Client: My target is the DRBM domain of non-structural protein 3 from Rotavirus C: PDPLIRLNDCKTKYGIDIICRFYIVLDNDGSIIHMCYMRTGSAEAVAKGRSKKEAKRIAAKDILDQIGL

My starting binder is a nanobody: DVQLVESGGGLVQPGGSLRLSCAASGFTSSLKNMGWFRQAPGKEREFIGAIWLKIGAIYYAVSEKGRFTISRDNSKNTLYLQMNSLRPEDTAVYYCAAARTFSPNPEDPDQYDYWGQGTLVTVSS

Folding the sequences together gives this model.
Amino acid sequence: PDPLIRLNDCKTKYGIDIICRFYIVLDNDGSIIHMCYMRTGSAEAVAKGRSKKEAKRIAAKDILDQIGL
Amino acid sequence: DVQLVESGGGLVQPGGSLRLSCAASGFTSSLKNMGWFRQAPGKEREFIGAIWLKIGAIYYAVSEKGRFTISRDNSKNTLYLQMNSLRPEDTAVYYCAAARTFSPNPEDPDQYDYWGQGTLVTVSS
Repeated sequence: PDPLIRLNDCKTKYGIDIICRFYIVLDNDGSIIHMCYMRTGSAEAVAKGRSKKEAKRIAAKDILDQIGL
Repeated sequence: DVQLVESGGGLVQPGGSLRLSCAASGFTSSLKNMGWFRQAPGKEREFIGAIWLKIGAIYYAVSEKGRFTISRDNSKNTLYLQMNSLRPEDTAVYYCAAARTFSPNPEDPDQYDYWGQGTLVTVSS
């Protein structure tokens, strides 16, 4: 189950508001990577990935774990 | 509570290099973001760059041209700013800042909860 699909289903079903922002950042090894900031209510997450989608997927999983879904 | 102490400032000739340190102490487990700012005489505080501590991702000001590098030593709760090819216009007080939130707008000084006293860097021949 893709966290992006799960989160989108929750957004549609429960009408929750998801704030998402993206950055181009540097990783520890100096490589350029994507970062996603995500928040809903008091839950927030940051994640990095090789693409915006990968970063968003990781952040979404973190959010889902925090809100218990 | 959290305390931030900057060090490593001083007088340097144009073209020189300095490494600034910011030691964090106290309840540092609450920190999620740290950053560097500077303020030249008569100017507004200027964002240099920030790190999201959980993931180690570093974001630099758009105006930054690659002369400055942010790094950290997690075992010592220390943030570094390596400054190379220094110019007289880099003369400023350099501040370390830290936040208990992930700081969705890391350029905004209002997103930071703790500030050091600053360390003076003077670039002059």

Where does it sit?

Consultant: Mostly against the target's beta strands. The binder's CDR2 loop covers target Tyr23, Val25, Met35 and Val46, while CDR3 lies near target Arg21, Tyr23, Tyr37 and Glu44. Numbering runs sequentially along each chain, without an antibody scheme. All structures and outcomes here are computed, so experiments might show something different.

Client: What does the first trial, P104L in the binder's CDR3, do?

Consultant: Predicted affinity falls. Like proline, leucine rests against target Tyr37 and makes a backbone hydrogen bond to target Tyr23. But binder Phe102 loses its bond to target Glu44 and its contact with Ala45, and binder Pro106 leaves target Tyr23. A disturbed loop may outweigh the new contact between binder Ile55 and target Met35.

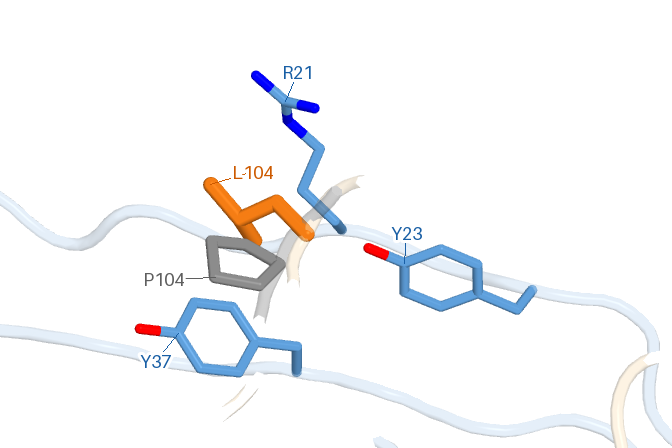
P104L is shown with the old side chain gray, the new one orange, and target Arg21, Tyr23 and Tyr37 blue. Throughout, dashed lines are the polar contacts of just the one model drawn; the description keeps to bonds found in a majority of the models.

Client: What about K32Y+K54R+P104S?

Consultant: It comes out far behind in the prediction, with no reliable placement on the target. Binder Lys32, in CDR1, has no stable contact to lose, whereas Lys54 forms a salt bridge with target Asp62 and Pro104 may stiffen CDR3. Their effects cannot be separated.

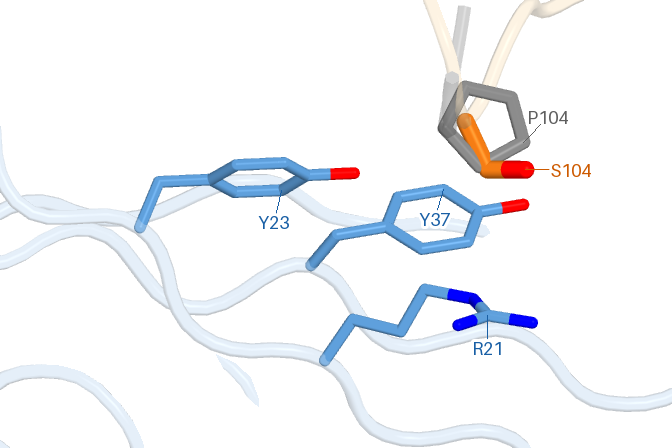
P104S is shown with target Arg21, Tyr23 and Tyr37.

Client: And I55T+I58L+Y59F, all in CDR2?

Consultant: Predicted binding is much weaker, and the complex is too uncertain to interpret. Binder Ile55 originally lies along target Val46, Ala47 and Lys48. A smaller, polar threonine may cover that patch poorly, but the mutations beside target Leu26, Tyr23 and Val25 could also matter.

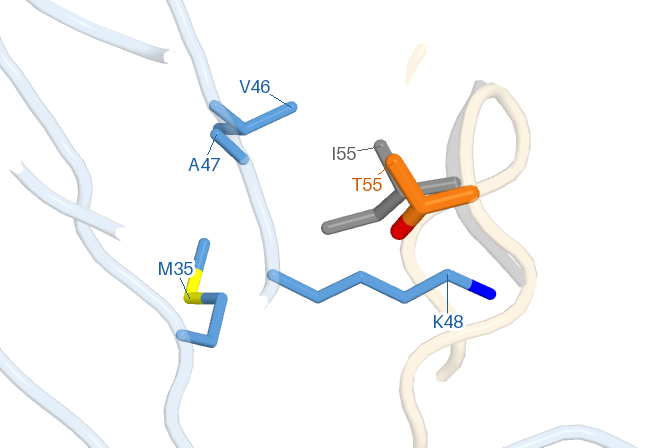
I55T is laid onto the earlier pose beside target Met35, Val46, Ala47 and Lys48.

Client: How does I58L+Y59F+F102L fare?

Consultant: Predicted affinity falls sharply, without a dependable binding mode. Leucine removes the binder's ring from target Tyr37, Glu44, Ala45 and Val46. That could cost packing, though the two mutations shared with the previous trial are also suspects.

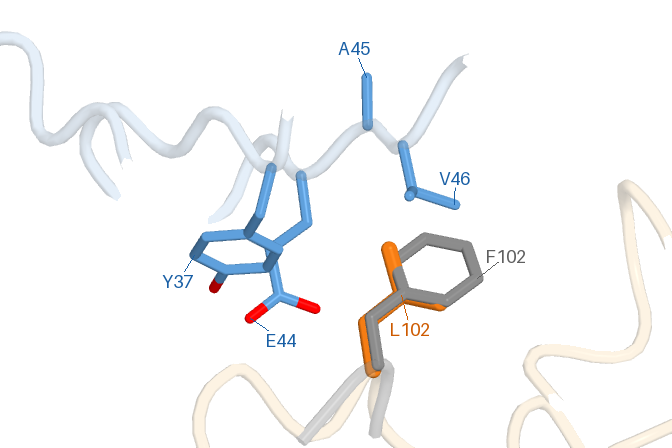
F102L is shown with target Tyr37, Glu44, Ala45 and Val46.

Client: What happens with A57F+P104L+N105E?

Consultant: It is predicted to be strongly deleterious, and no clear arrangement emerges. P104L is already unfavorable alone. In addition, phenylalanine may crowd target Val25, and glutamate replaces the binder asparagine that hydrogen-bonds to target Arg21. Any attraction between those opposite charges does not rescue the combination.

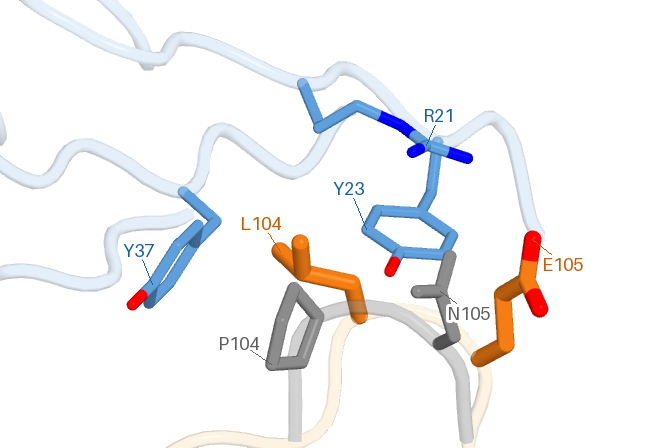
P104L+N105E is shown with target Arg21, Tyr23 and Tyr37.

Client: And I58T+F102H+P104Y?

Consultant: Predicted affinity rises, making this the running best. The new binder residues keep the backbone hydrogen bonds to target Leu26, Glu44 and Tyr23, respectively, and both rings touch target Tyr37. Binder Lys54 gains contact with target Val46, while binder Asn105 loses its bond to target Arg21. Such similar contacts do not reveal which mutation helps.

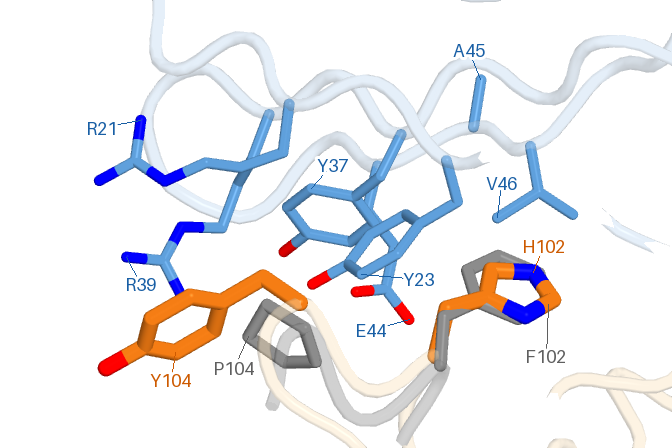
F102H+P104Y is shown with target residues including Tyr23, Tyr37, Glu44 and Val46.

Client: On that design, what does I55V+H102Y+Y104R do?

Consultant: It is predicted to impair binding severely, leaving the binder's placement unresolved. Valine shortens the side chain lying along target Val46 to Lys48, while both binder rings against target Tyr37 are replaced. Either region could be responsible.

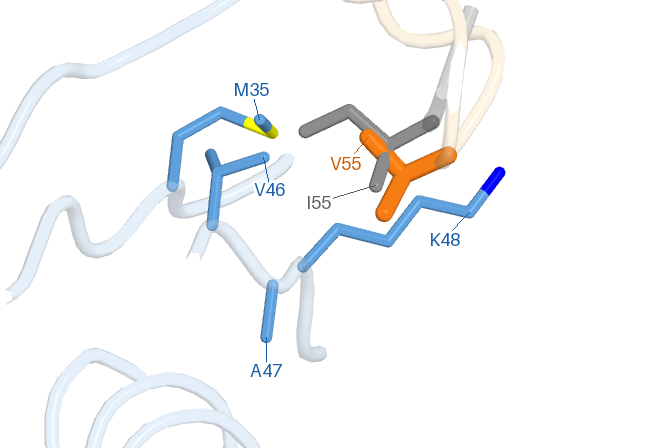
I55V is shown with target Met35, Val46, Ala47 and Lys48.

Client: What about Y104R alone?

Consultant: It is predicted to be about neutral, so tyrosine stays. Arginine retains the contacts with target Tyr23 and Tyr37 and reaches Ile19 and Arg21. Its positive charge sits near target Arg21 and Arg39, however, and repulsion may cancel the extra packing. Alone, it does not account for the previous trial's drop.

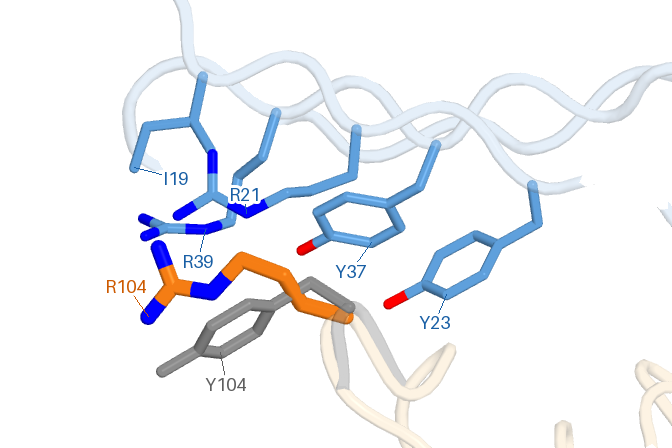
Y104R is shown with target Ile19, Arg21, Tyr23, Tyr37 and Arg39.

Client: How about A57L+H102Y+Y104W?

Consultant: Predicted binding is far weaker, with no trustworthy structure for the complex. All three binder side chains grow, one against target Val25 and two against target Tyr37. Crowding is plausible, but I cannot locate it.

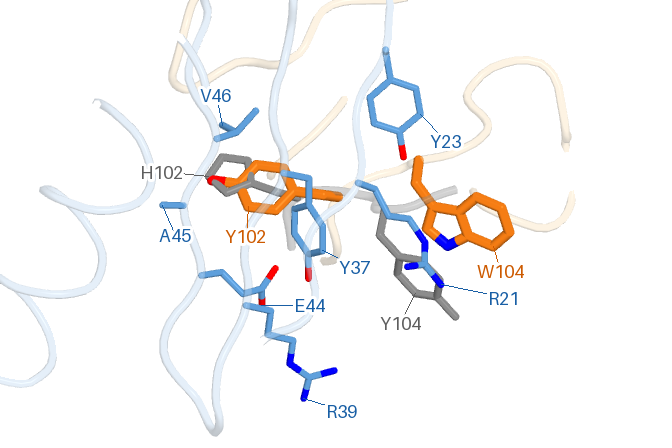
H102Y+Y104W is shown with target residues including Arg21, Tyr37 and Glu44.

Client: And the single mutation A57I?

Consultant: Predicted affinity falls steeply. Alanine touches target Val25, and isoleucine reaches Ile33 and Lys48 as well. Yet binder Thr58 loses its backbone bond to target Leu26, and binder Tyr59 and Tyr60 come off target Val25 and Leu26. The added bulk seems to pry the neighboring stretch away, so more contact at one position can be a poor trade.

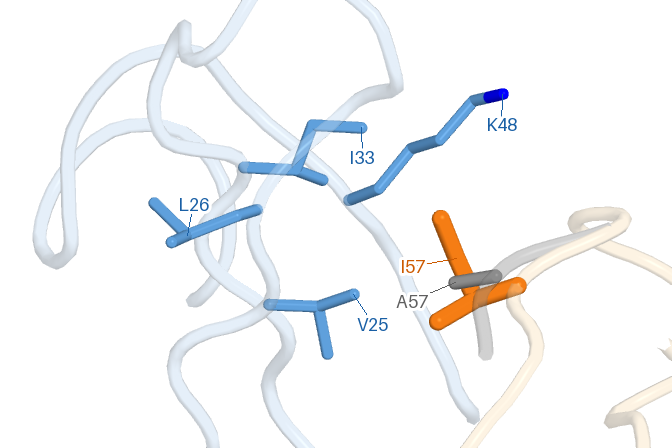
A57I is shown with target Val25, Leu26, Ile33 and Lys48.

Client: What does W52R+I55Y+N105T give?

Consultant: It comes out far behind in the prediction and has no convincing fit. Binder Trp52 normally covers target Tyr23, Met35 and Val46, a largely nonpolar surface that probably suits arginine poorly. Tyrosine could also be too bulky at binder position 55. Binder Asn105 only grazes target Tyr23 beforehand, but no mutation is isolated here.

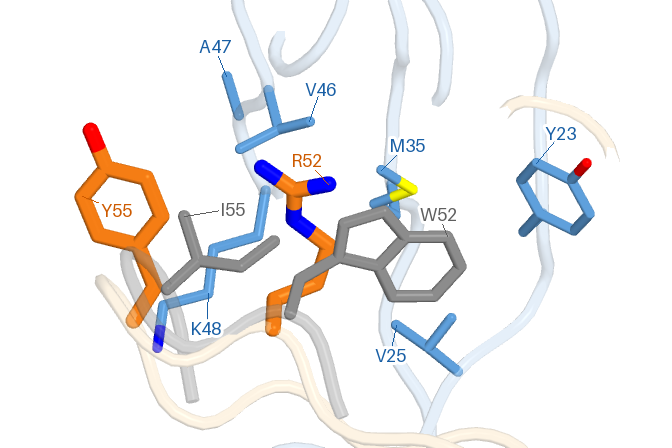
W52R+I55Y is laid onto the earlier pose near target Tyr23, Met35, Val46 and Lys48.

Client: What about G56Q in CDR2?

Consultant: It is predicted to improve binding and joins the running best. Glycine merely brushes target Leu26 and Asn28. With glutamine, the binder makes a backbone-to-backbone hydrogen bond and a further hydrogen bond to Asn28, in a target loop. This probably extends the pairing that binder Thr58 makes with target Leu26.

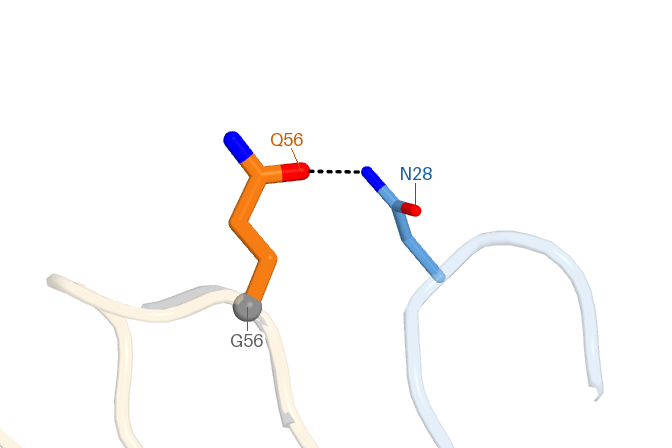
G56Q is shown with target Asn28.

Client: And P106N in CDR3?

Consultant: Predicted binding is much weaker. Proline leans on target Tyr23, whereas asparagine finds no lasting contact. Proline rings sit well against aromatic faces and restrict the backbone, so both packing and loop shape may suffer.

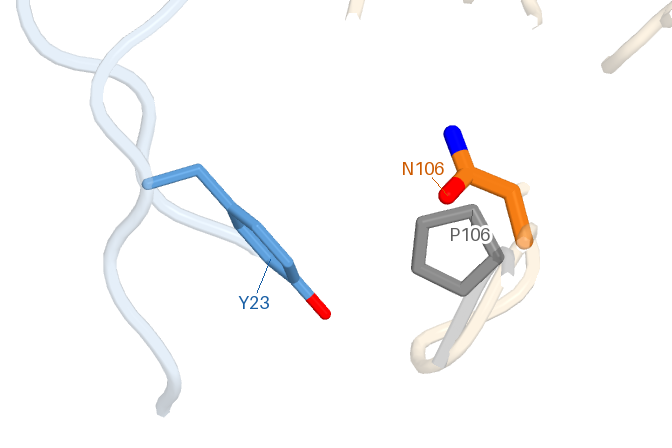
P106N is shown with target Tyr23.

Client: How does W52V do?

Consultant: It is predicted to be highly deleterious, and the binder no longer settles into a credible position. Valine is hydrophobic but probably too small to span target Tyr23 and Met35 as tryptophan does. The broad ring itself appears to matter.

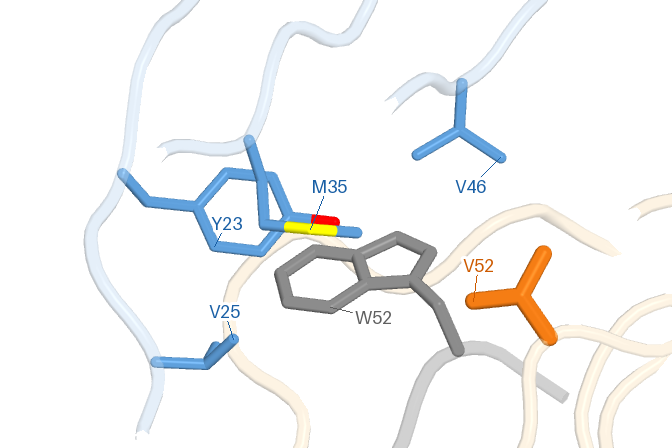
W52V is shown with target Tyr23, Val25, Met35 and Val46.

Client: What if H102F restores the starting residue?

Consultant: Predicted affinity falls, so histidine stays. Phenylalanine keeps the packing against target Tyr37, Glu44 and Val46 and adds Ala45, but the backbone bond to Glu44 disappears. The smaller, more polar ring may seat this loop better. Phenylalanine makes that bond in the starting design, so the effect seems to depend on its neighbors.

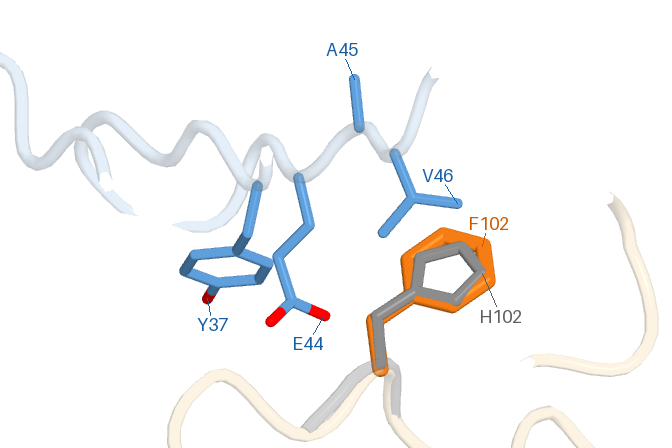
H102F is shown with target Tyr37, Glu44, Ala45 and Val46.

Client: And Q56Y+A57Y+T101E?

Consultant: It is predicted to impair binding greatly, with no well-defined complex. It replaces the glutamine bonded to target Asn28, adds bulk against Val25, and puts a negative charge near Glu44, which binder Thr101 only skims. Crowding would agree with A57I, though any of the three could contribute.

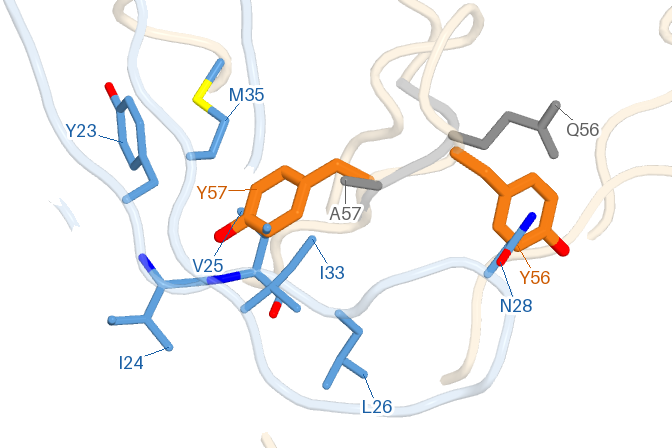
Q56Y+A57Y is laid onto the earlier pose near target Val25, Leu26, Asn28 and Ile33.

Client: What does Q111E in CDR3 do?

Consultant: It comes out ahead in the prediction and is carried forward. Neither glutamine nor glutamate holds a contact with the target, although binder Tyr104 now reaches target Ile19. A shift in loop shape or overall charge is possible, but the contacts do not establish a cause.

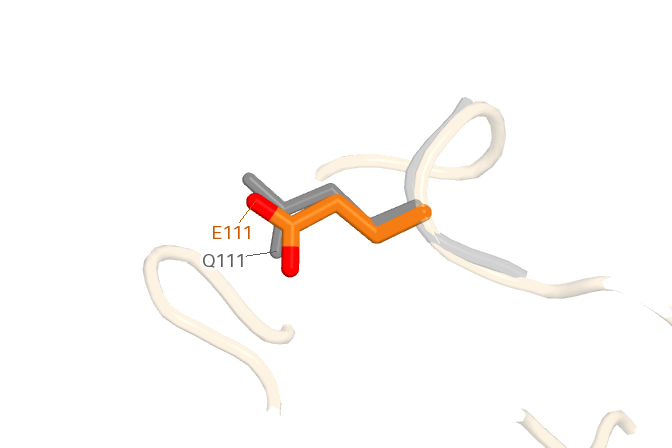
Q111E is shown with no target residue close enough to draw.

Client: And Y104N?

Consultant: Predicted affinity falls a long way. Asparagine keeps the contacts with target Tyr23 and Tyr37 and adds a backbone hydrogen bond to Arg21, but gives up tyrosine's packing against Ile19 and Arg21. Binder Trp52 also loses contact with target Val25, while binder Gln56 picks up a bond to target Asn28. The hydrogen bonds apparently cannot repay the lost packing.

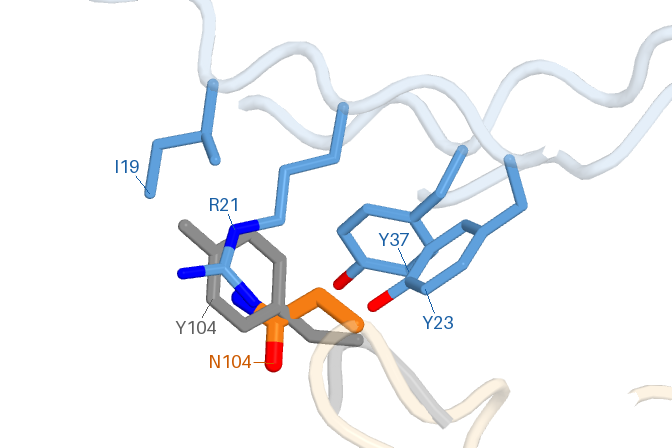
Y104N is shown with target Ile19, Arg21, Tyr23 and Tyr37.

Client: Which design is best overall?

Consultant: The one carrying G56Q+I58T+F102H+P104Y+Q111E. Its predicted binding is far stronger than the starting design's, and its interface is modelled with confidence: DVQLVESGGGLVQPGGSLRLSCAASGFTSSLKNMGWFRQAPGKEREFIGAIWLKIQATYYAVSEKGRFTISRDNSKNTLYLQMNSLRPEDTAVYYCAAARTHSYNPEDPDEYDYWGQGTLVTVSS

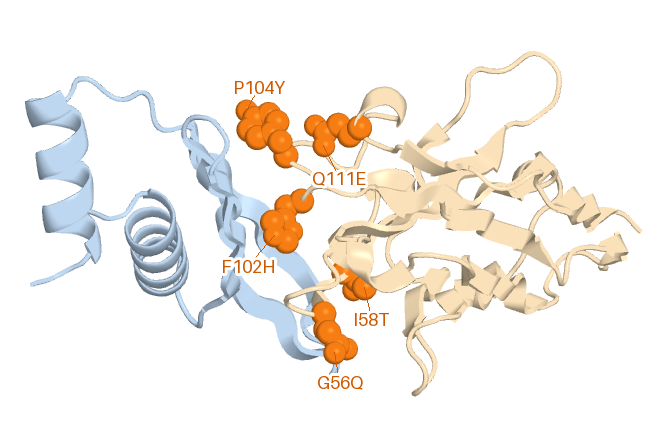
The final complex has the target pale blue, the binder pale orange, and side chains that differ from the start as orange spheres.

Client: So what does this target want from a binder?

Consultant: The predictions favor nonpolar and aromatic cover over the target's strands, held by backbone hydrogen bonds. In CDR2, that means a broad ring at binder Trp52 over target Tyr23 and Met35, a small Ala57 against target Val25, and Gln56 and Thr58 pairing with target Asn28 and Leu26. The best design also keeps the binder's hydrophobic Ile55, aromatic Tyr59 and Tyr60, and Lys54 opposite target Asp62, though none of those four is varied alone.

In CDR3, they favor histidine over phenylalanine at 102, proline at 106 against target Tyr23, and a side chain at 104 long enough to reach target Ile19 and Arg21, with tyrosine and arginine about equal. Glutamate at 111 is preferred to glutamine, for unclear reasons.

They argue against shrinking binder Trp52, adding bulk at 57, or putting asparagine at 104 or 106. Above all, they disfavor new contacts bought at the expense of the surrounding packing and backbone bonds.